# Mutating a nanobody against a MuT/NUDIX protein

The surface this nanobody covers on its target, a MuT/NUDIX protein, spans one side of a helix and the neighboring strands. It mixes hydrophobic side chains, accessible backbone and positive charges.

Target sequence: MLKIRKRRRSTAIIETPRGILVVAGRRGLYVLPGGGTNKGESITQAIVRELKEETGLIVTGARFLFEHAGHVQRAYSGIYFKDYHTVYLIKASGIARPLNEVKYINYYSPDSEIKLSRTTKEIIDRFYEFKRTII

Starting nanobody: QVQLVESGGGLVQAGGSLRLSCAASGITSRITFMGWYRQAPGKERELVAGILSFADSTYYADSVKGRFTISRDNAKNTVYLQMNSLKPEDTAVYYCAADIFTYDFKEYWGQGTQVTVSS

Computed backbone of the complex, before any changes:
């Protein structure tokens, strides 16, 4: 029987005139900014902290969009895990820059040639679909 | 219609104090953020301090930590910025800003109040 560790992730969509903010580590695979919660931290507190740590951006607004289940993946340790994203539309102040584990920052639009993780592409596609039904 | 009215700016000597106020009126939705930005001549507007209601937290720029304190009176929809140990570098127009809970994040700004710190 396969043991799958479930991980709760806060995940940010930040729309700018240049596109949706995405970040990458050394491998150059872009993902939406965010991360897991610390002990005693709410999911909204986690997104505020993660955005500042990764980009220096200061979150000034957050609106829940949807939950998104990632795909089963195998960690280096051999443990299987599946991420569950709580996706927020984020308003932020400041100029994004790569900090800490983030090495690259980019802005995704449908015409971009940016390498996105599978889950990030799925989330962004859902966001565009979500906008069409609201507008 | 939402309006933000700042007060409390002025001229003060270095090391002095000022207290800025920002009263919000016309609120029809929940405020998610209220805070203070400043802009010095020739510089970009920067966030100085903010109350992040959606995360029950506050923000301070590194340049003002320990000297400035933001607080809110929920009954009056008013935020305050207590500015202590003022430096000439704090000289700027200070703007109150609020973000209101909507899908598109409606953003409102005050007219600004001048703070001048003389050496």
């Amino acid at each position: 029987m396969l043991k799958i560790r479930k991980r709760r992730r806060s995940t940010a969509i930040i729309e700018t005139p240049r596109g949706i903010l995405v970040v990458a580590g050394r491998r150059g695979l872009y993902v939406l900014p965010g991360g897991g919660t610390n002990k005693g931290e709410s999911i909204t507190q986690a997104i505020v902290r993660e955005l500042k740590e990764e980009t220096g951006l200061i979150v000034t607004g957050a609106r829940f969009l949807f939950e998104h289940a990632g795909h089963v993946q195998r960690a280096y340790s051999g443990i299987y895990f599946k991420d569950y994203h709580t996706v927020y539309l984020i308003k932020a102040s400041g100029i994004a820059r790569p900090l800490n584990e983030v090495k690259y920052i980019n802005y995704y639009s449908p015409d971009s040639e940016i390498k996105l993780s599978r889950t990030t592409k799925e989330i962004i596609d859902r966001f565009y679909e979500f906008k069409r039904t609201i507008i | 219609q939402v309006q933000l009215v700042e007060s409390g700016g002025g001229l003060v000597q270095a090391g002095g104090s000022l207290r800025l106020s920002c009263a919000a009126s016309g609120i029809t939705s929940r405020i998610t953020f209220m805070g203070w930005y400043r802009q010095a001549p020739g510089k970009e507007r920067e966030l100085v301090a903010g109350i992040l209601s959606f995360a029950d937290s506050t923000y301070y720029a590194d340049s003002v930590k320990g000297r400035f304190t933001i607080s809110r009176d929920n009954a009056k929809n008013t935020v305050y910025l207590q500015m202590n140990s003022l430096k000439p570098e704090d000289t700027a127009v200070y703007y109150c800003a609020a973000d209101i809970f909507t899908y598109d994040f409606k953003e409102y700004w005050g007219q600004g109040t001048q703070v001048t710190v003389s050496s």

Numbering is sequential along each chain. All structures, and all verdicts on whether a mutation helps or hurts, come from calculation rather than experiment.

Initially, the binder's CDR2 loop meets the helix at target T44, Q45 and V48 and the strand from target I58 to A62. CDR3 reaches target R63, L89 and K91, while CDR1 touches target T60. Each candidate is compared with its parent, the best design so far.

## T102Y

Problem: What does tyrosine do in place of this CDR3 threonine?

Solution: T102Y gives much higher predicted affinity and becomes the parent. The threonine only grazes target R63, and the tyrosine has no steady contact. Elsewhere, binder T32 gains a hydrogen bond to the target T60 backbone and packing on G61, and binder Y37 bonds to target S93. Binder Y103 and F105 lose some packing. The benefit may be indirect, through loop shape.

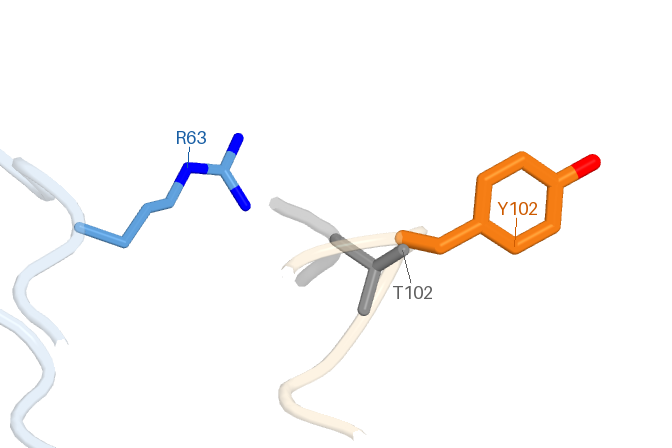
T102Y near target R63, with the old side chain gray, the new one orange and target residues blue. Dashes in these pictures mark polar contacts in a single prediction; the text counts only contacts that most of the models share.

## F105E

Problem: Can glutamate replace this CDR3 phenylalanine?

Solution: F105E is predicted to bind far more weakly and is dropped. The ring lies across target G61, A62, L89, I90 and K91, whereas glutamate makes only a backbone hydrogen bond with K91. The pose shifts, breaking the hydrogen bonds from binder T32 and Y37. A charged group probably suits this patch poorly, despite the nearby lysine.

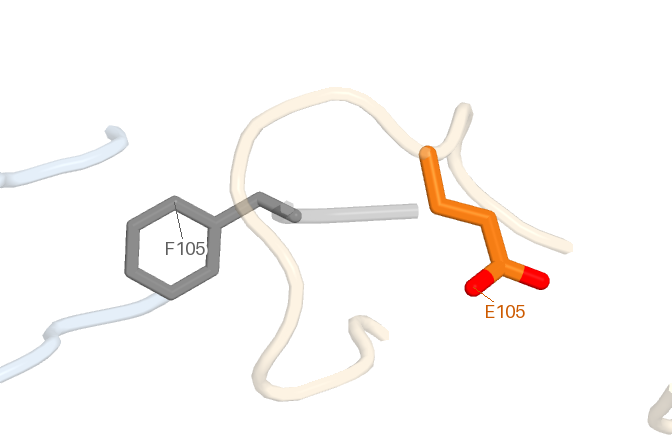
F105E, with the old binder laid onto the new pose and no target residue close enough to draw.

## T32F

Problem: How does an aromatic ring fare at this CDR1 position?

Solution: T32F scores far below the parent, which stays. Threonine bonds to the target T60 backbone and rests on G61, while phenylalanine merely brushes A62. The pose moves, and binder F54 loses target V59 and T60. The missing hydroxyl and added bulk may both matter.

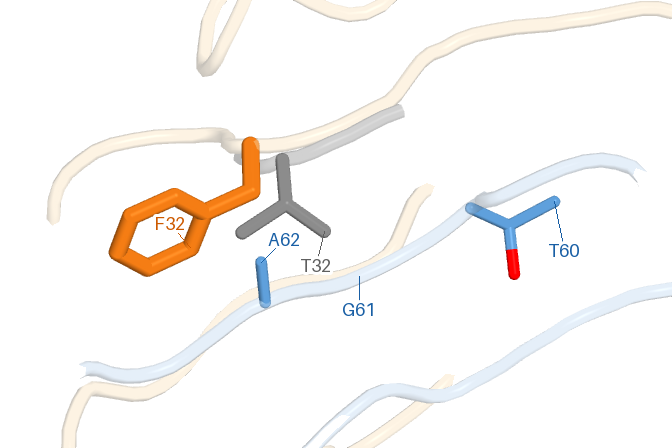
T32F beside target T60, G61 and A62.

## F54S

Problem: What follows from shrinking this CDR2 phenylalanine to serine?

Solution: F54S lowers predicted affinity and is not kept. Phenylalanine makes a backbone hydrogen bond to target T44 and covers V48 and V59 through A62, bridging helix and strand. Serine hardly reaches T44 and A62. Binder L52 picks up target V59, T60 and G61, which may partly compensate.

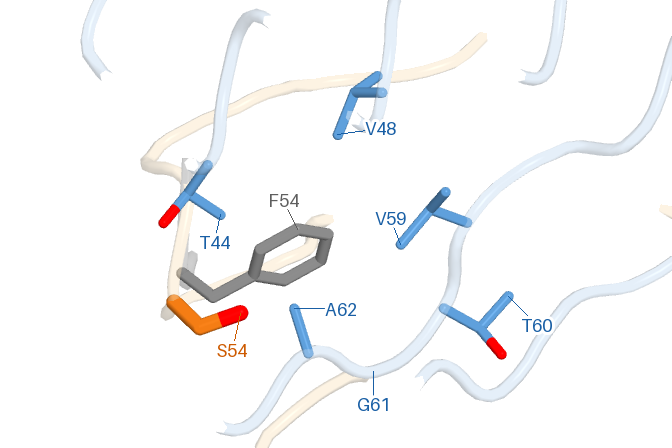
F54S with target T44, V48 and V59 through A62.

## F54L

Problem: What about leucine at the same position?

Solution: The calculation strongly disfavors F54L, so F54 stays. Leucine retains the backbone bond to target T44 but packs only on A62, and binder T32 and A55 also lose packing. Hydrophobicity alone seems unable to replace the ring's shape.

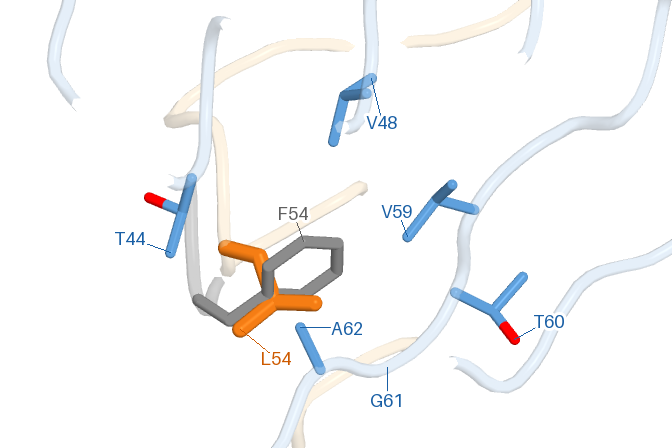
F54L with target T44, V48 and V59 through A62.

## L52Y

Problem: What happens when this CDR2 leucine becomes tyrosine?

Solution: L52Y is expected to hurt greatly and is set aside. Leucine rests against target V48, but with tyrosine the binder cannot be placed reliably. Crowding is a plausible cause, though no trustworthy contacts confirm it.

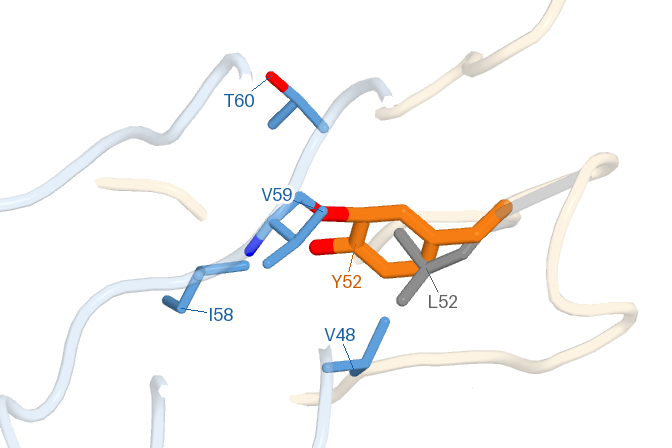
L52Y near target V48, I58, V59 and T60.

## T32S + L52Y

Problem: How does that tyrosine fare alongside serine in CDR1?

Solution: T32S + L52Y also scores far below the parent and is discarded. Without a dependable pose, the old contacts with target T60, G61 and V48 cannot be followed. Since L52Y alone behaves similarly, this says little about serine itself.

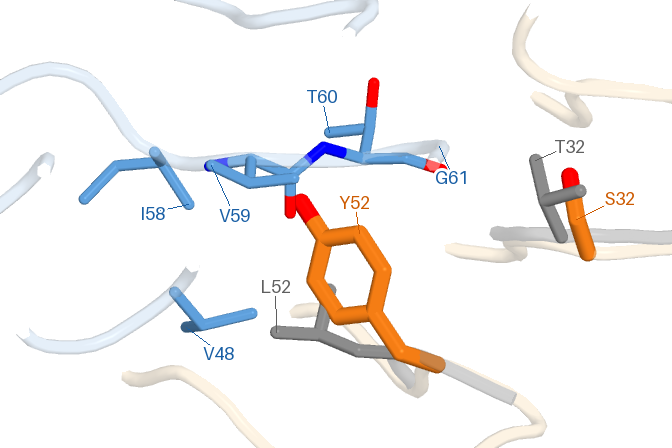
T32S + L52Y laid onto the parent's pose, with target V48 and I58 through G61.

## L52Q

Problem: What does a polar glutamine do at position 52?

Solution: L52Q is predicted to bind more tightly and becomes the parent. Where leucine offers packing on target V48, glutamine hydrogen-bonds to the target V59 backbone. Its slender side chain probably fits the available space while bringing an amide to the strand.

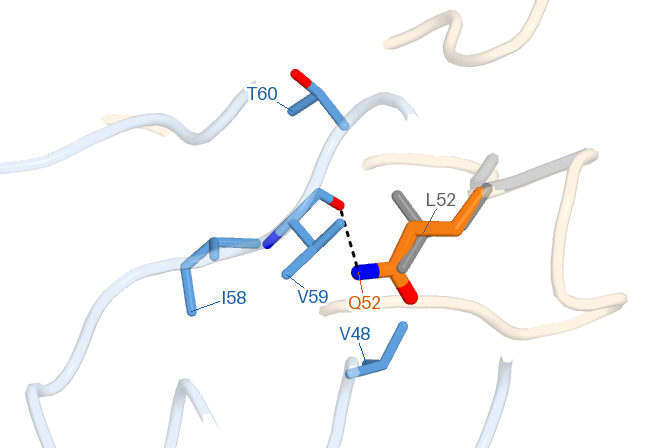
L52Q near target V48, I58, V59 and T60.

## F105L

Problem: Can leucine stand in for the ring at position 105?

Solution: Predicted affinity is much lower with F105L, and the parent stands. Leucine keeps target G61, L89 and K91, exchanging A62 for I90. So small a difference does not explain so large a drop, although a flat ring may fit more closely.

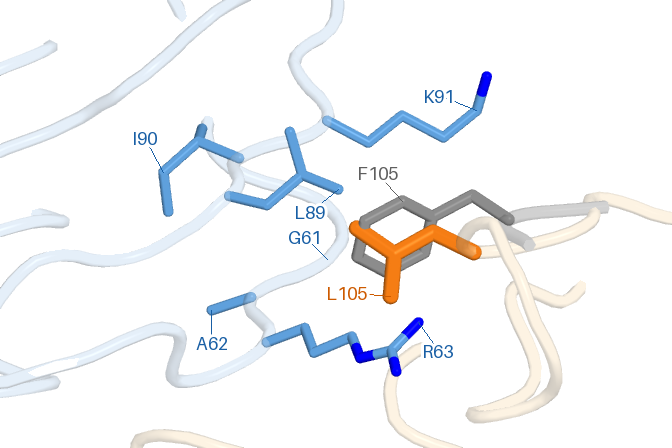
F105L with target G61 through R63 and L89 through K91.

## F54P

Problem: How does CDR2 respond to proline at position 54?

Solution: F54P is strongly disfavored by the calculation and is dropped. No reliable pose emerges. Proline removes the ring spanning target V48 to A62 and lacks a backbone NH, so it may disturb both the packing and the bond to target T44.

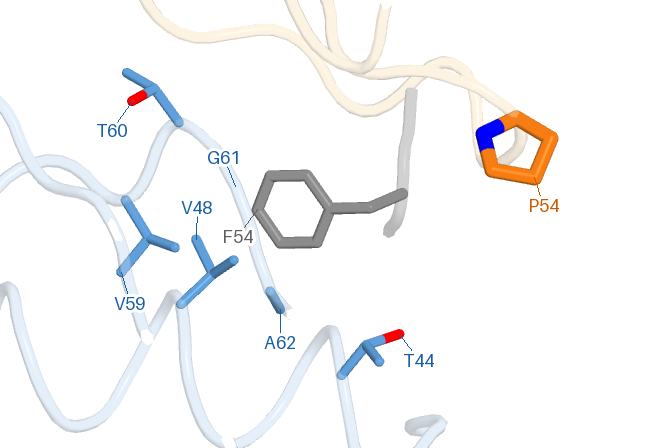
F54P laid onto the parent's pose, with target T44, V48 and V59 through A62.

## Q52W

Problem: What does tryptophan do in place of the new glutamine?

Solution: Q52W is predicted to bind much more weakly, so glutamine remains. The amide that bonds to the target V59 backbone is gone, and the binder's placement becomes uncertain. Together with tyrosine, this suggests too little room for large rings.

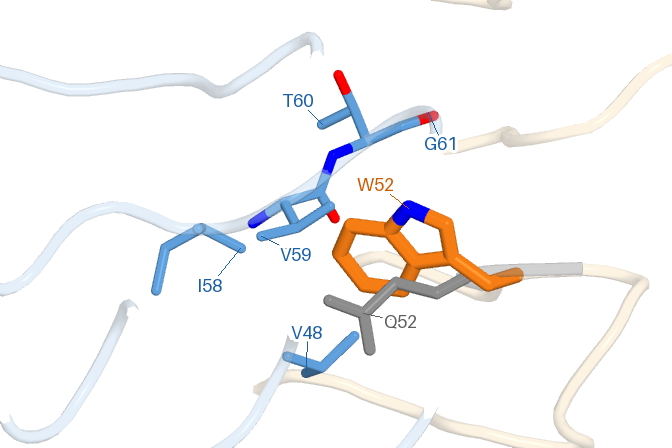
Q52W laid onto the parent's pose, with target V48 and I58 through G61.

## D99T + F101W

Problem: What comes of removing a charge and enlarging a ring in CDR3?

Solution: D99T + F101W scores above the parent and replaces it. Aspartate hydrogen-bonds to target T60 and forms a salt bridge with K91, while threonine only skims both. Binder E107 also loses its bridge to K91. Tryptophan keeps phenylalanine's packing on target R63 and adds L89. Broader packing may outweigh the lost polar contacts, but neither mutation is tested alone.

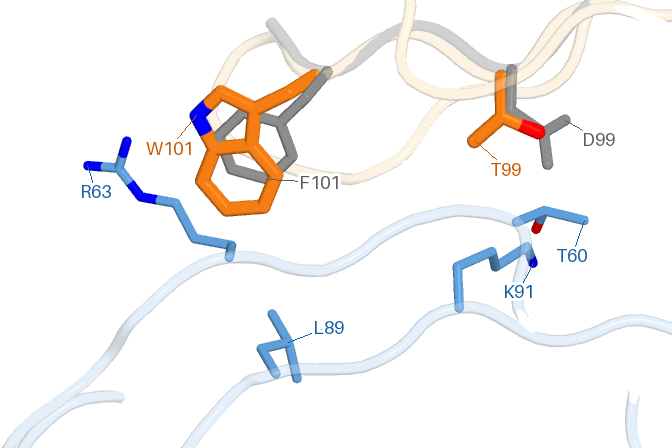
D99T + F101W with target T60, R63, L89 and K91.

## S57R

Problem: What does arginine do in place of this CDR2 serine?

Solution: S57R leaves predicted affinity about unchanged and is not carried forward. Serine just reaches target V48, whereas arginine packs against target Q45 and hydrogen-bonds to it. The cost of ordering a long, flexible side chain may cancel that gain.

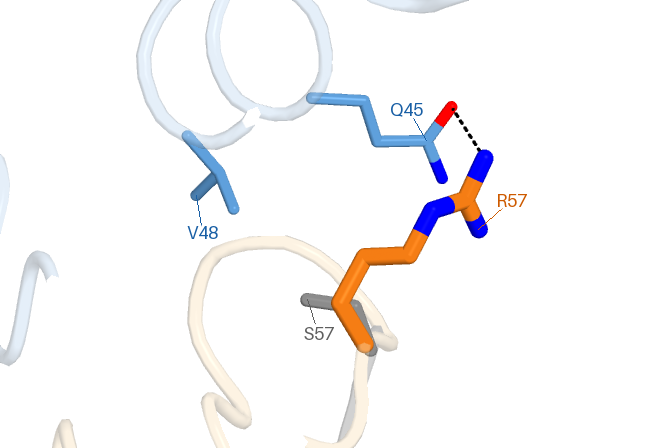
S57R near target Q45 and V48.

## F54W + Y59I

Problem: How do tryptophan at 54 and isoleucine at 59 fare together in CDR2?

Solution: F54W + Y59I has far lower predicted affinity, so the parent stays. Tryptophan reaches target I47 but loses T60 and the backbone bond to T44. Isoleucine keeps tyrosine's contact with target I58 and adds K52. Binder A55 loses its hold on target T44 and Q45. The larger ring may displace the loop, though the two mutations' effects cannot be separated.

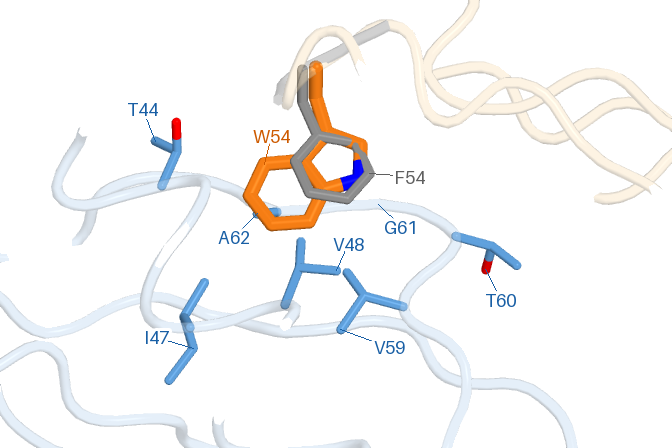
F54W with target T44, I47, V48 and V59 through A62.

## F105I

Problem: How does isoleucine compare with phenylalanine at position 105?

Solution: F105I is expected to hurt and is not adopted. Both side chains touch target G61, A62, R63, L89 and K91. Binder T32 loses its bond to target T60 and binder W101 leaves target L89, while binder T99 and Y103 gain hydrogen bonds. These exchanges do not clearly explain the drop, but the ring's shape may again matter.

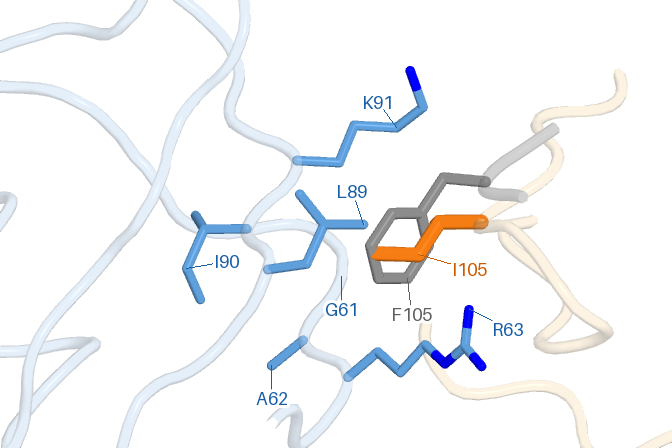
F105I with target G61 through R63 and L89 through K91.

## The final design

The best design carries L52Q + D99T + F101W + T102Y. It scores far above the starting nanobody, and its interface is predicted with confidence.

Final sequence: QVQLVESGGGLVQAGGSLRLSCAASGITSRITFMGWYRQAPGKERELVAGIQSFADSTYYADSVKGRFTISRDNAKNTVYLQMNSLKPEDTAVYYCAATIWYYDFKEYWGQGTQVTVSS

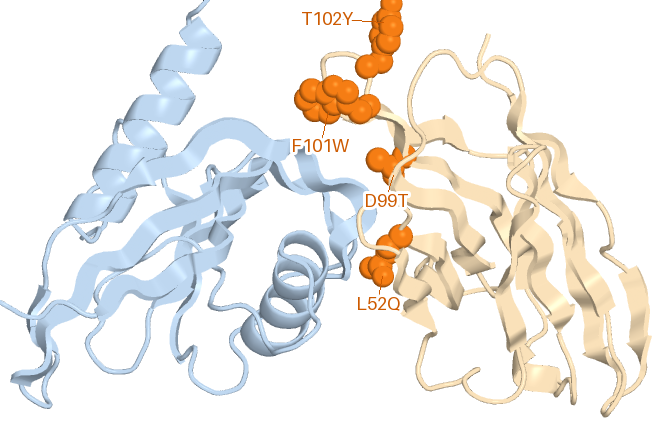
The final complex, with the target pale blue, the binder pale orange and side chains that differ from the start as orange spheres.

## What this target wants from a binder

The predictions favor phenylalanine at two binder positions: 54, between the target's helix and its V59 to A62 strand, and 105, over target G61, A62, R63, L89 and K91. Around them, they favor modest polar side chains that reach the target backbone, with binder T32 bonding to T60 and binder Q52 to V59.

In CDR3, the calculation prefers Y102, apparently for an indirect effect, and T99 paired with W101, whose ring covers target R63 and L89. Binder F33, Y37, L47, A55, Y59 and E107 supply supporting contacts whose individual value is untested.

The predictions argue against bulky rings at binder positions 32 and 52, and against smaller, aliphatic or charged substitutes like those tried at 54 and 105. Salt bridges to target K91 appear dispensable, and an extra hydrogen bond to target Q45 brings no clear predicted gain.